# Redesigning a minibinder against a DUF1971 protein

The target is a DUF1971 domain-containing protein from Gammaproteobacteria.

Target sequence: MQRVIEGFHLDRFQEWVAELECGHELQMKHNPPYMECRWIGTGKGRQEHIGDSVECVDCDMPKIPDGMTLVETTRVYQRSDMPSEWQTGFSTEPGVWARVVVKEGMLQFVIEPGVPASRGFLLDKGFAGVMAPDLTHSLSPAMGDVQFYIEYYSA

Starting binder: SPELDNIYYQLKQILQTRPLSKKIKKFLEDLIQFIKNVLESGEDKYKEVERRVQEFAKALSAEN

The predicted pose of the binder on its target:
């Protein structure tokens, strides 16, 4: 979602973050060459970018619409037996929503992988993913093994 | 290491966006600092990072 920058601060790791109107924070990555991010290093540069609209990835997790019915729950998958095409891109059937539920470990969830508008999330037992229809998604283990299952929802 | 860079910034995103207890927040901050040190040193500590991320995931899940 597009959110307005309201301020900046250094995090405890000495890296700049943008404070967004939604209460979330955007990491201001300092990629080489420095010249692409030089404005972040000066008070004038930061002040000039207050009020800019930027993408907040944390606001981008879809919500399953009210009134959808759970129609299928998969078996539990692990790193060793999850479908390989899930790691590059897959979609639900038309009109079908899904919830990606982590039992153990962490799972990388990406909405629209491989395009500039892609959005990445780190899922765990307390933070499920949501697949909306008409979008492509990917799932991959983040670090080490994971156990997860998928719930499908339809009207 | 692209994998370590990715997990580093995603863990910082959790730190910034999710309500965390004081104990979980401290654990996460220490984990992020460890990964930052690994990235800066260039040492091959991928399995140790993996182990600590798994421990954090278990600790986070236990709070819910």
């Amino acid at each position: 979602m597009q959110r307005v920058i309201e301020g900046f601060h250094l995090d405890r790791f000495q890296e700049w973050v943008a404070e967004l109107e939604c209460g979330h924070e955007l990491q201001m990555k300092h990629n080489p060459p420095y010249m692409e991010c030089r404005w972040i290093g000066t008070g004038k540069g930061r002040q000039e970018h207050i009020g800019d609209s930027v993408e907040c990835v944390d606001c981008d997790m879809p919500k399953i619409p009210d009134g959808m019915t759970l129609v299928e729950t998969t078996r539990v998958y692990q790193r060793s037996d999850m479908p390989s095409e899930w790691q590059t891109g897959f979609s639900t059937e038309p009109g079908v929503w899904a919830r990606v539920v982590v039992k153990e470990g962490m799972l990388q969830f990406v909405i629209e992988p491989g395009v500039p508008a892609s959005r990445g999330f780190l899922l765990d037992k307390g933070f499920a993913g949501v697949m909306a229809p008409d979008l492509t998604h990917s799932l991959s283990p983040a670090m080490g093994d994971v156990q997860f299952y998928i719930e499908y929802y339809s009207a | 290491s692209p994998e370590l860079d990715n997990i580093y910034y995603q863990l910082k995103q959790i730190l910034q966006t999710r309500p965390l207890s004081k104990k979980i927040k401290k654990f996460l901050e220490d984990l992020i600092q460890f990964i930052k040190n690994v990235l800066e040193s260039g040492e091959d500590k991928y399995k140790e990072v993996e182990r600590r991320v798994q421990e954090f995931a278990k600790a986070l899940s236990a709070e819910n």

Nothing here is measured in a lab: all structures and outcomes are computed predictions.

## Step 1: K12R+L15I+E50V+V53W

Q: The starting binder is our first reference, the design to beat. Its K12 forms salt bridges with target D11 and E15, L15 touches target F13, and E50 and V53 meet target M143. What does replacing all four do?

A: Predicted binding is reduced. The variant has no reliable pose, so contacts cannot explain why.

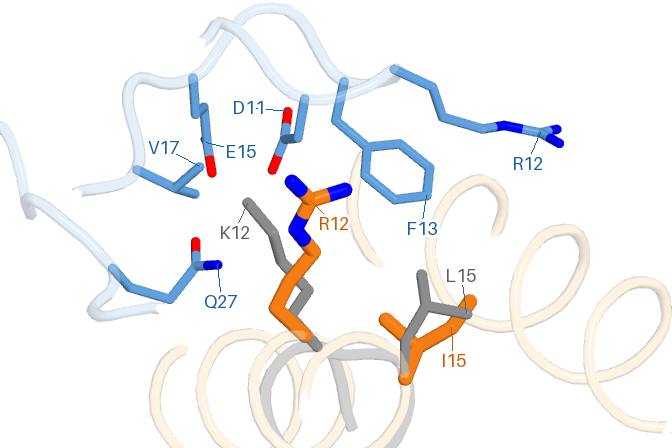
K12R+L15I overlaid on the reference pose near target D11, F13 and E15, with old side chains gray, new ones orange and target residues blue. The close-ups each come from a single predicted structure, whose polar contacts are dashed; a bond that most other predictions lack is treated as absent in the text.

## Step 2: Q10L

Q: Binder Q10, in helix 1, hydrogen-bonds to target Q108 and rests against target L122. How does leucine compare?

A: Predicted binding is improved, and Q10L joins the reference. Leucine lies across target Q108, G120, F121 and L122. Covering this largely nonpolar strand surface probably outweighs the lost hydrogen bond.

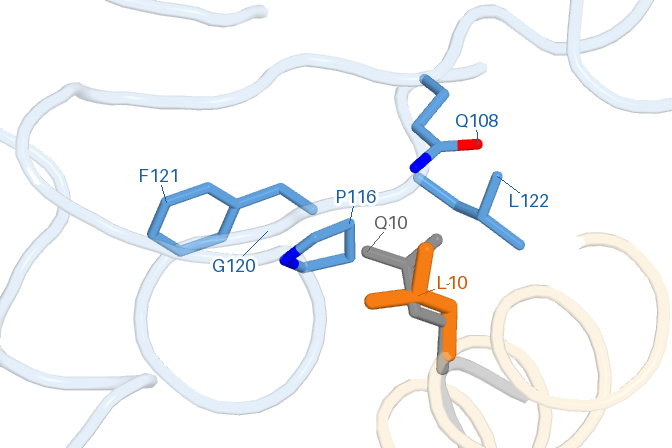
Q10L beside target Q108, G120, F121 and L122.

## Step 3: L10F+Q13S+R18W+E29Q

Q: Binder L10 covers that surface, Q13 hydrogen-bonds to the target's G120 backbone, and R18 and E29 pair with target D124 and R12, respectively. What happens when they change together?

A: The set is computed to be strongly unfavorable, leaving no dependable pose. Removing the charges behind both salt bridges may contribute.

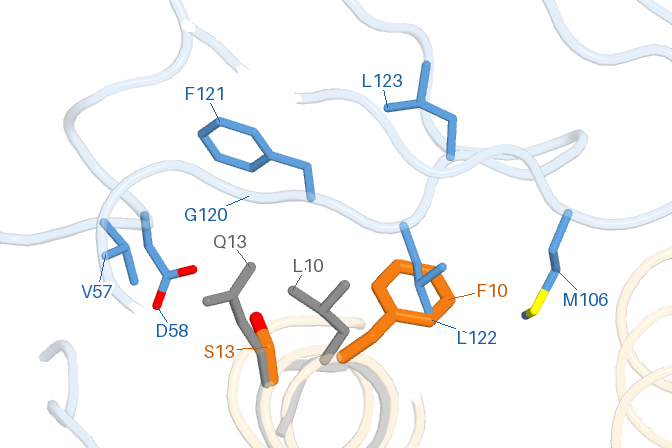
L10F+Q13S overlaid on the reference pose near target V57, G120 and L122.

## Step 4: I7L+L10M+R18Y+Y46F

Q: Binder I7 and Y46 touch target M143, L10 meets target L122, and loop residue R18 contacts target D124 and F127. How do these replacements fare?

A: Predicted binding is greatly reduced, and the binder's placement is uncertain. R18Y alters the chemistry most, but its effect is not isolated.

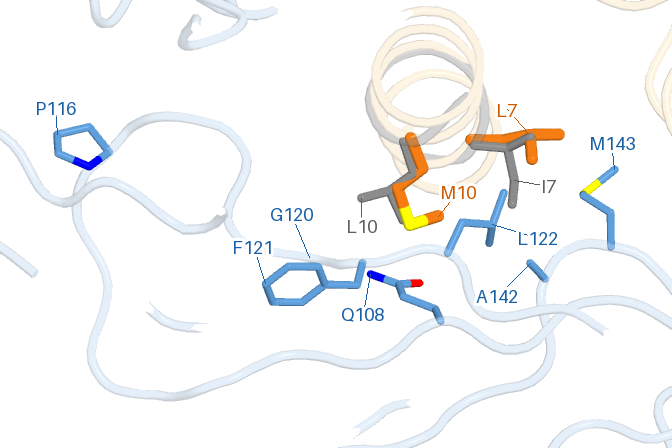
I7L+L10M near target Q108, L122 and M143.

## Step 5: E3R+Y8E+E29K+V49K

Q: Binder E3 and V49 contact target M143, Y8 hydrogen-bonds to target E15, and E29 pairs with target R12. What follows from rearranging charge here?

A: Predicted binding is sharply reduced. No trustworthy pose emerges, though the old arrangement would put like charges together: binder E8 near target E15, and binder K29 near target R12.

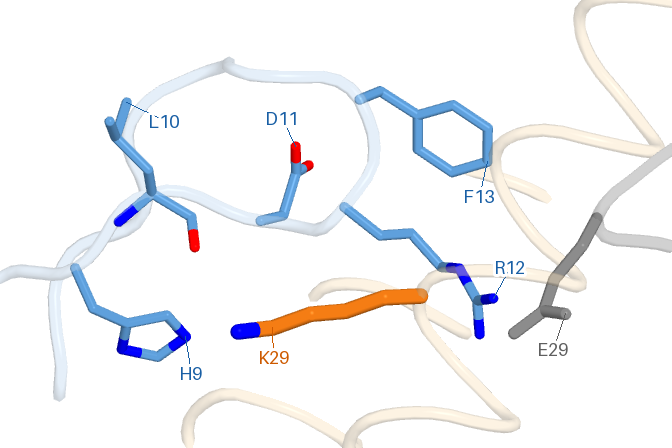
E29K overlaid on the reference pose near target R12 and F13.

## Step 6: E3I+L4I+I7Y+E50S

Q: Binder E3, I7 and E50 gather around target M143, which L4 only grazes. E50 also hydrogen-bonds to the target's G144 backbone. What does reshaping this cluster do?

A: It is computed to be highly unfavorable. Tyrosine might crowd the site, but without a credible pose that is a guess.

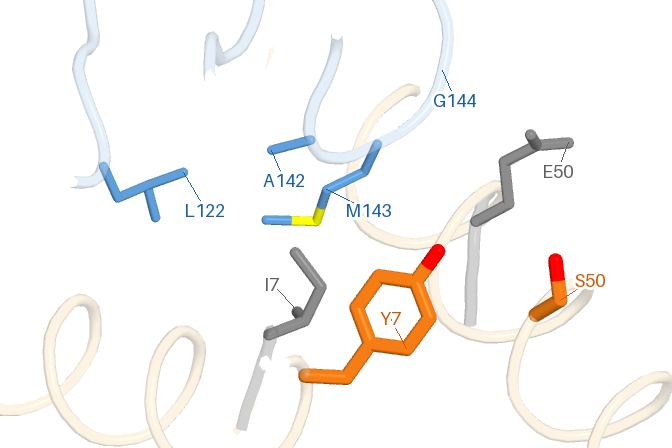
I7Y+E50S near target A142, M143 and G144.

## Step 7: E3F+R18D+E29L+I32V

Q: Binder E3 and I32 touch target M143 and F13, while R18 and E29 bridge to target D124 and R12. How does this combination compare?

A: Predicted binding is much reduced, with the pose unresolved. Neither salt bridge remains possible, and binder D18 could repel target D124.

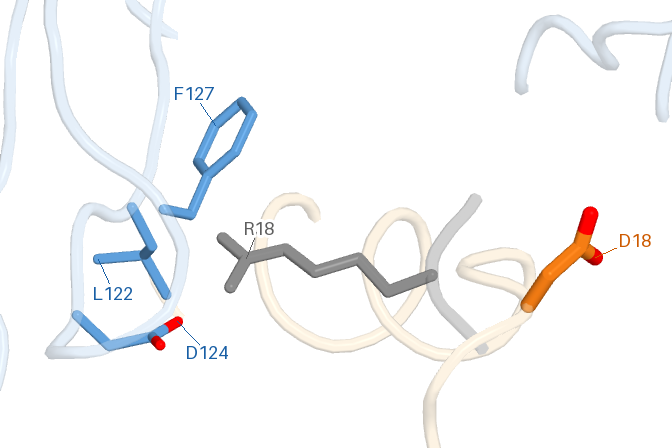
R18D overlaid on the reference pose near target D124 and F127.

## Step 8: L10M

Q: Binder L10 sits against target Q108 and G120 through L122. What does methionine do on its own?

A: The replacement is computed to be unfavorable. Methionine reaches the same residues, so the contacts do not explain it. Perhaps branched, less flexible leucine fits more snugly.

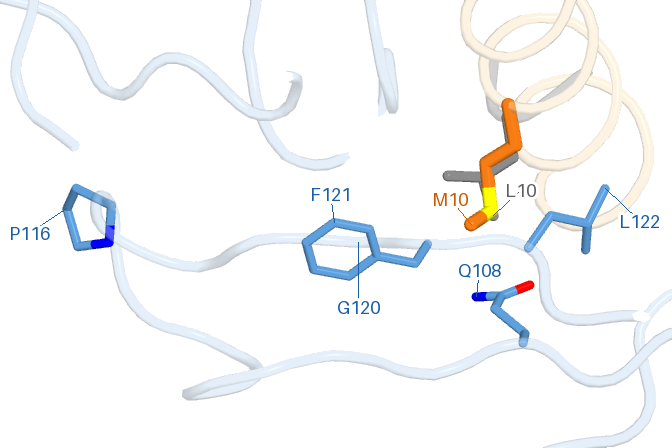
L10M beside target Q108, G120, F121 and L122.

## Step 9: E3K+L10M+I14V+R18V

Q: Binder E3 touches target M143, L10 and I14 share target L122, and R18 pairs with target D124. What is the effect of changing all four?

A: Predicted binding is heavily reduced, and no clear pose results. L10M is already unfavorable alone, and the short valines may give up further contacts.

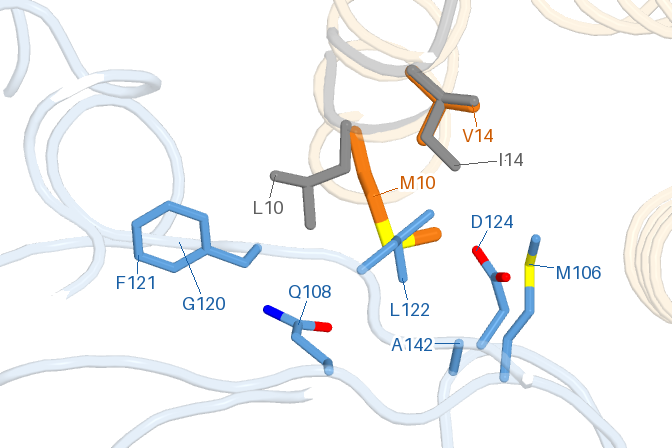
L10M+I14V overlaid on the reference pose near target M106, Q108 and L122.

## Step 10: Y9W+K12T+Y46V+A57M

Q: Binder Y9 meets target Q27, K12 bridges to target D11 and E15, and Y46 and A57 touch target M143 and M106. Where do these replacements lead?

A: They are computed to be very unfavorable. The pose is uncertain, but threonine cannot supply lysine's charge, which is one plausible cost.

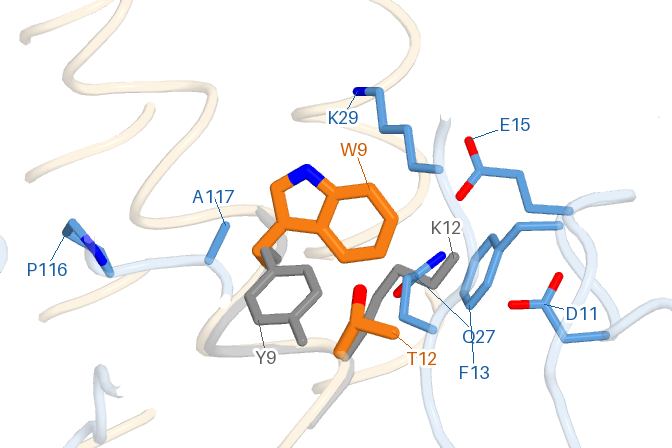
Y9W+K12T overlaid on the reference pose near target D11, E15 and Q27.

## Step 11: N6E+L10I+R18L+L60P

Q: Binder N6 brushes target Q108, L10 lies against it, and R18 and L60 contact target D124. How does this variant do?

A: Predicted binding is greatly reduced, without a reliable placement. Proline may disrupt helix 3, and leucine cannot keep arginine's salt bridge.

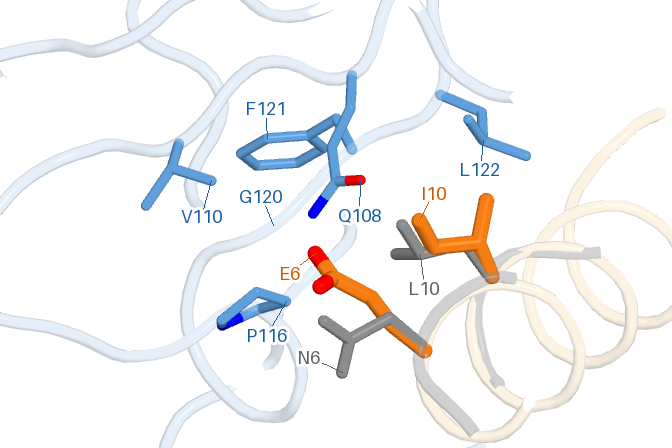
N6E+L10I overlaid on the reference pose near target Q108 and L122.

## Step 12: D5L+I14M+Q33M+N64Q

Q: Binder D5 and N64 have no lasting target contacts, while I14 touches target L122 and Q33 touches target F13. What comes of replacing them?

A: Predicted binding is greatly improved, and all four replacements enter the reference. Binder L5 reaches target N31, Y34 and M35, and Q64 reaches target K125 and G126. The methionines keep their predecessors' nonpolar partners and may fit them better. No single replacement can take the credit.

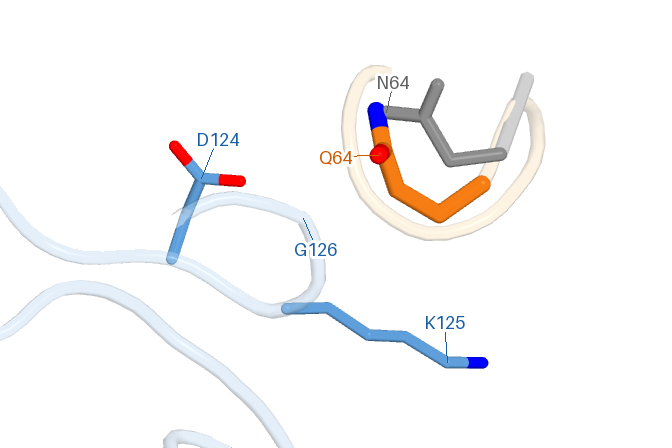
N64Q near target D124, K125 and G126.

## Step 13: L5W+Y8W+Q16N+R18Y

Q: Binder L5 meets the target's Y34 loop, Y8 hydrogen-bonds to target E15, Q16 skims target E25, and R18 pairs with target D124. What does this mostly aromatic set do?

A: It is computed to be strongly unfavorable. Binder W5 loses the loop, W8 keeps contact without the hydrogen bond, and N16 remains marginal. Y18 trades the salt bridge for a hydrogen bond to the target's L122 backbone. The lost polar pairings may matter.

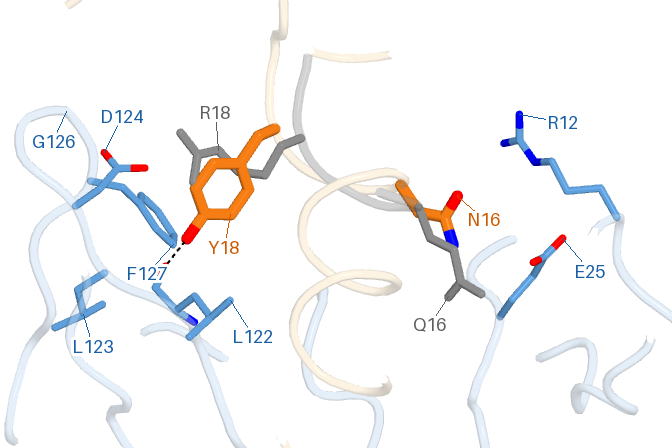
Q16N+R18Y near target E25, L122, D124 and F127.

## Step 14: L11V

Q: Binder L11, in helix 1, leans on target L122. What happens with one carbon fewer?

A: Predicted binding is sharply reduced. Valine still touches target L122, but binder L15 loses target F13, even as binder K36 gains a hydrogen bond to that residue's backbone. Shorter, less helix-friendly valine may shift how helix 1 sits.

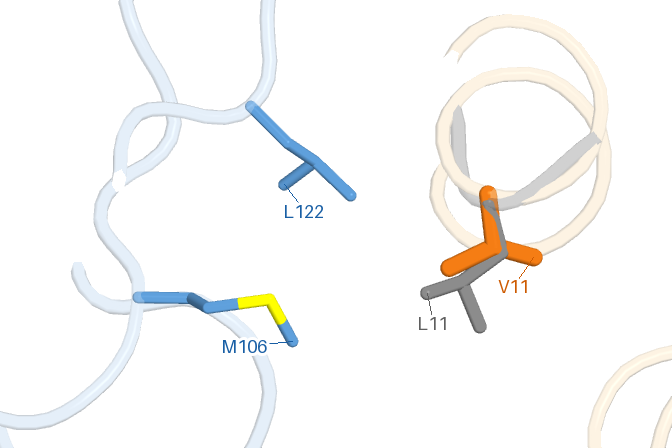
L11V beside target M106 and L122.

## Step 15: L5E+L10G+T17Y+Y46E

Q: Binder L5, L10, T17 and Y46 touch target Y34, L122, D58 and M143, respectively. What is the net effect of replacing them?

A: Predicted binding is reduced. Binder E5, G10 and E46 make little or no contact, whereas Y17 meets target H24 and hydrogen-bonds to target D58 and the E25 backbone. Those gains may partly offset the lost packing.

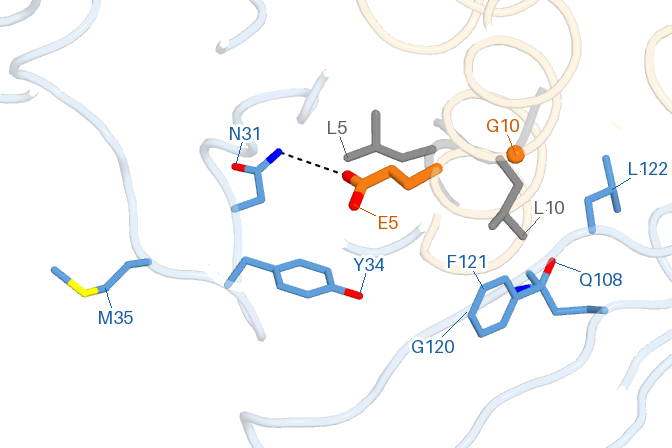
L5E+L10G near target Y34, Q108 and L122.

## Step 16: L5D

Q: Binder L5 rests on target N31, Y34 and M35. What does restoring aspartate do?

A: Predicted binding is essentially unchanged, and the reference keeps L5. Aspartate makes no lasting contact, suggesting that this loop contact is dispensable and that the gain in step 12 comes mainly from the other replacements.

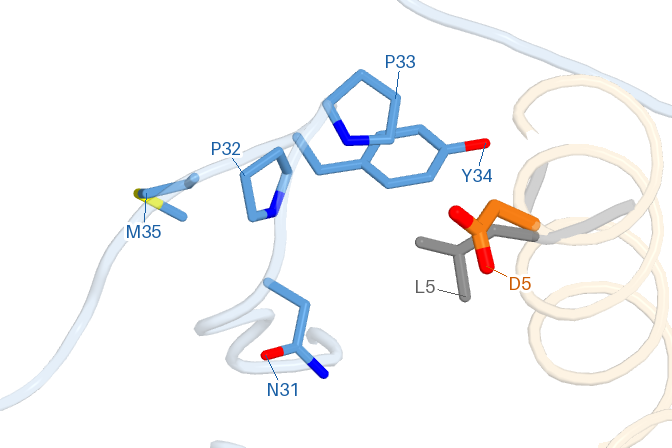
L5D near target N31, Y34 and M35.

## Step 17: K25E+F27H+V53F+A62K

Q: Binder V53, in helix 3, touches target M143, while K25, F27 and A62 have no regular target partners. How does this set fare?

A: It is computed to be strongly favorable and becomes the reference. Binder F53 spans target M106, L122, A142 and M143, and E25 forms a salt bridge with target R12. Binder H27 and K62 stay off the interface. Fuller hydrophobic packing and the new charge pair are likely contributors, though neither is tested alone.

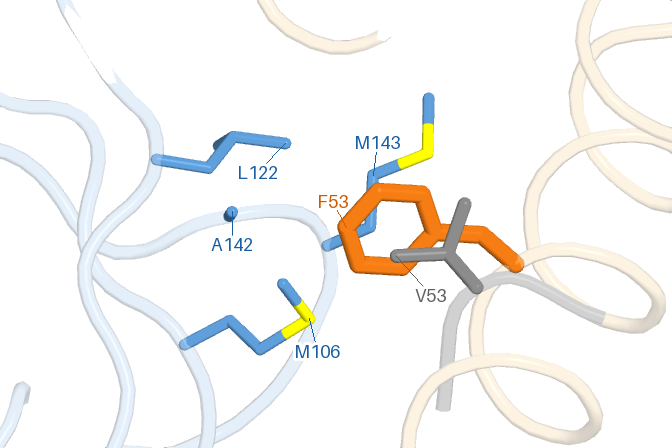
V53F among target M106, L122, A142 and M143.

## Step 18: Y9D

Q: Binder Y9 lies against target K29 and Y34, and its backbone hydrogen-bonds to target Q27. How does aspartate compare?

A: Predicted binding is reduced. Binder D9 holds none of these contacts, and its neighbors change partners. The ring's reach and broad surface are probably missed.

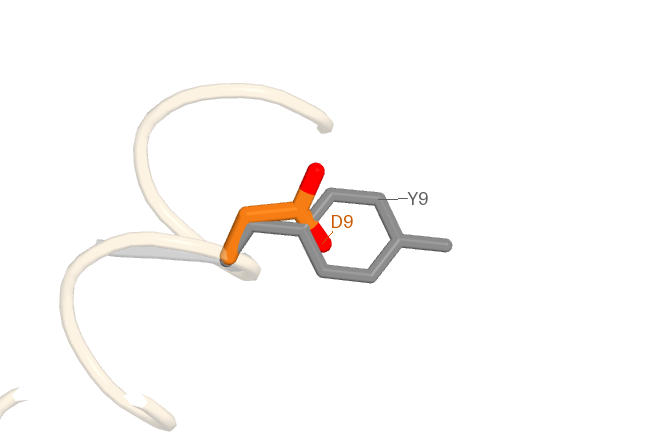
Y9D, with the old binder overlaid on the new pose and no target residue close enough to draw.

## Step 19: L5E+L10Q+Q16R+R51K

Q: Binder L5 touches target P33 and Y34, L10 covers target G120 through L122, and Q16 hydrogen-bonds to the target's E25 backbone. Binder R51 has no steady target partner. What do these replacements bring?

A: Predicted binding is greatly reduced, although binder E5 hydrogen-bonds to target Y34 and R16 pairs with target D58. Binder Q10 loses target G120 and F121, reversing step 2 and probably explaining part of the decline.

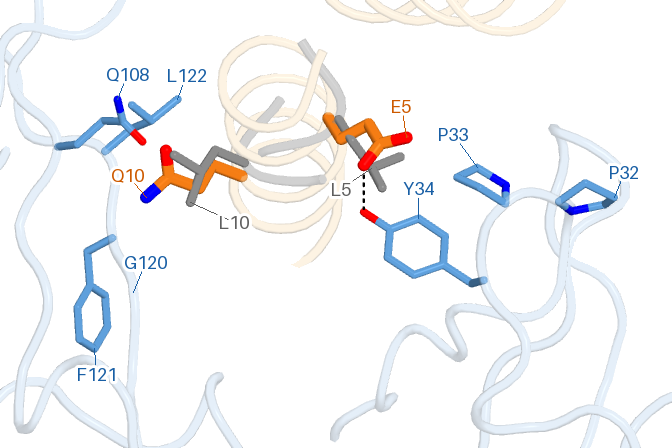
L5E+L10Q near target Y34, Q108, F121 and L122.

## The final design

The best predicted design comes from step 17. It carries D5L+Q10L+I14M+K25E+F27H+Q33M+V53F+A62K+N64Q, has a confidently modelled interface, and shows greatly improved predicted binding over the start.

Final sequence: SPELLNIYYLLKQMLQTRPLSKKIEKHLEDLIMFIKNVLESGEDKYKEVERRFQEFAKALSKEQ

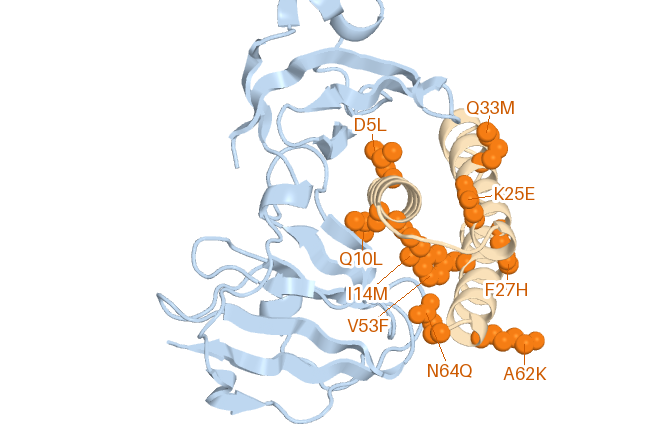
The final complex, with the target pale blue, the binder pale orange and side chains that differ from the start as orange spheres.

## What this target wants from a binder

The predictions favor nonpolar coverage around target L122. The firmest evidence is for leucine at binder positions 10 and 11, along with tyrosine at 9 facing target K29 and Y34, since each is tested alone. Binder M14 beside target L122, F53 reaching target M106 and M143, and M33 against target F13 fit the same nonpolar theme, but are supported only in combination.

The modelled interface also favors complementary charges: binder K12 facing target D11 and E15, binder R18 facing target D124, and binder E25 and E29 facing target R12. Every variant replacing binder K12, R18 or E29 is computed to be unfavorable, though always alongside other changes.

Binder position 5 appears tolerant, accepting leucine or aspartate. The predictions argue against removing those charges, shortening L11 to valine, putting aspartate at 9, or exchanging L10 for glutamine or even methionine.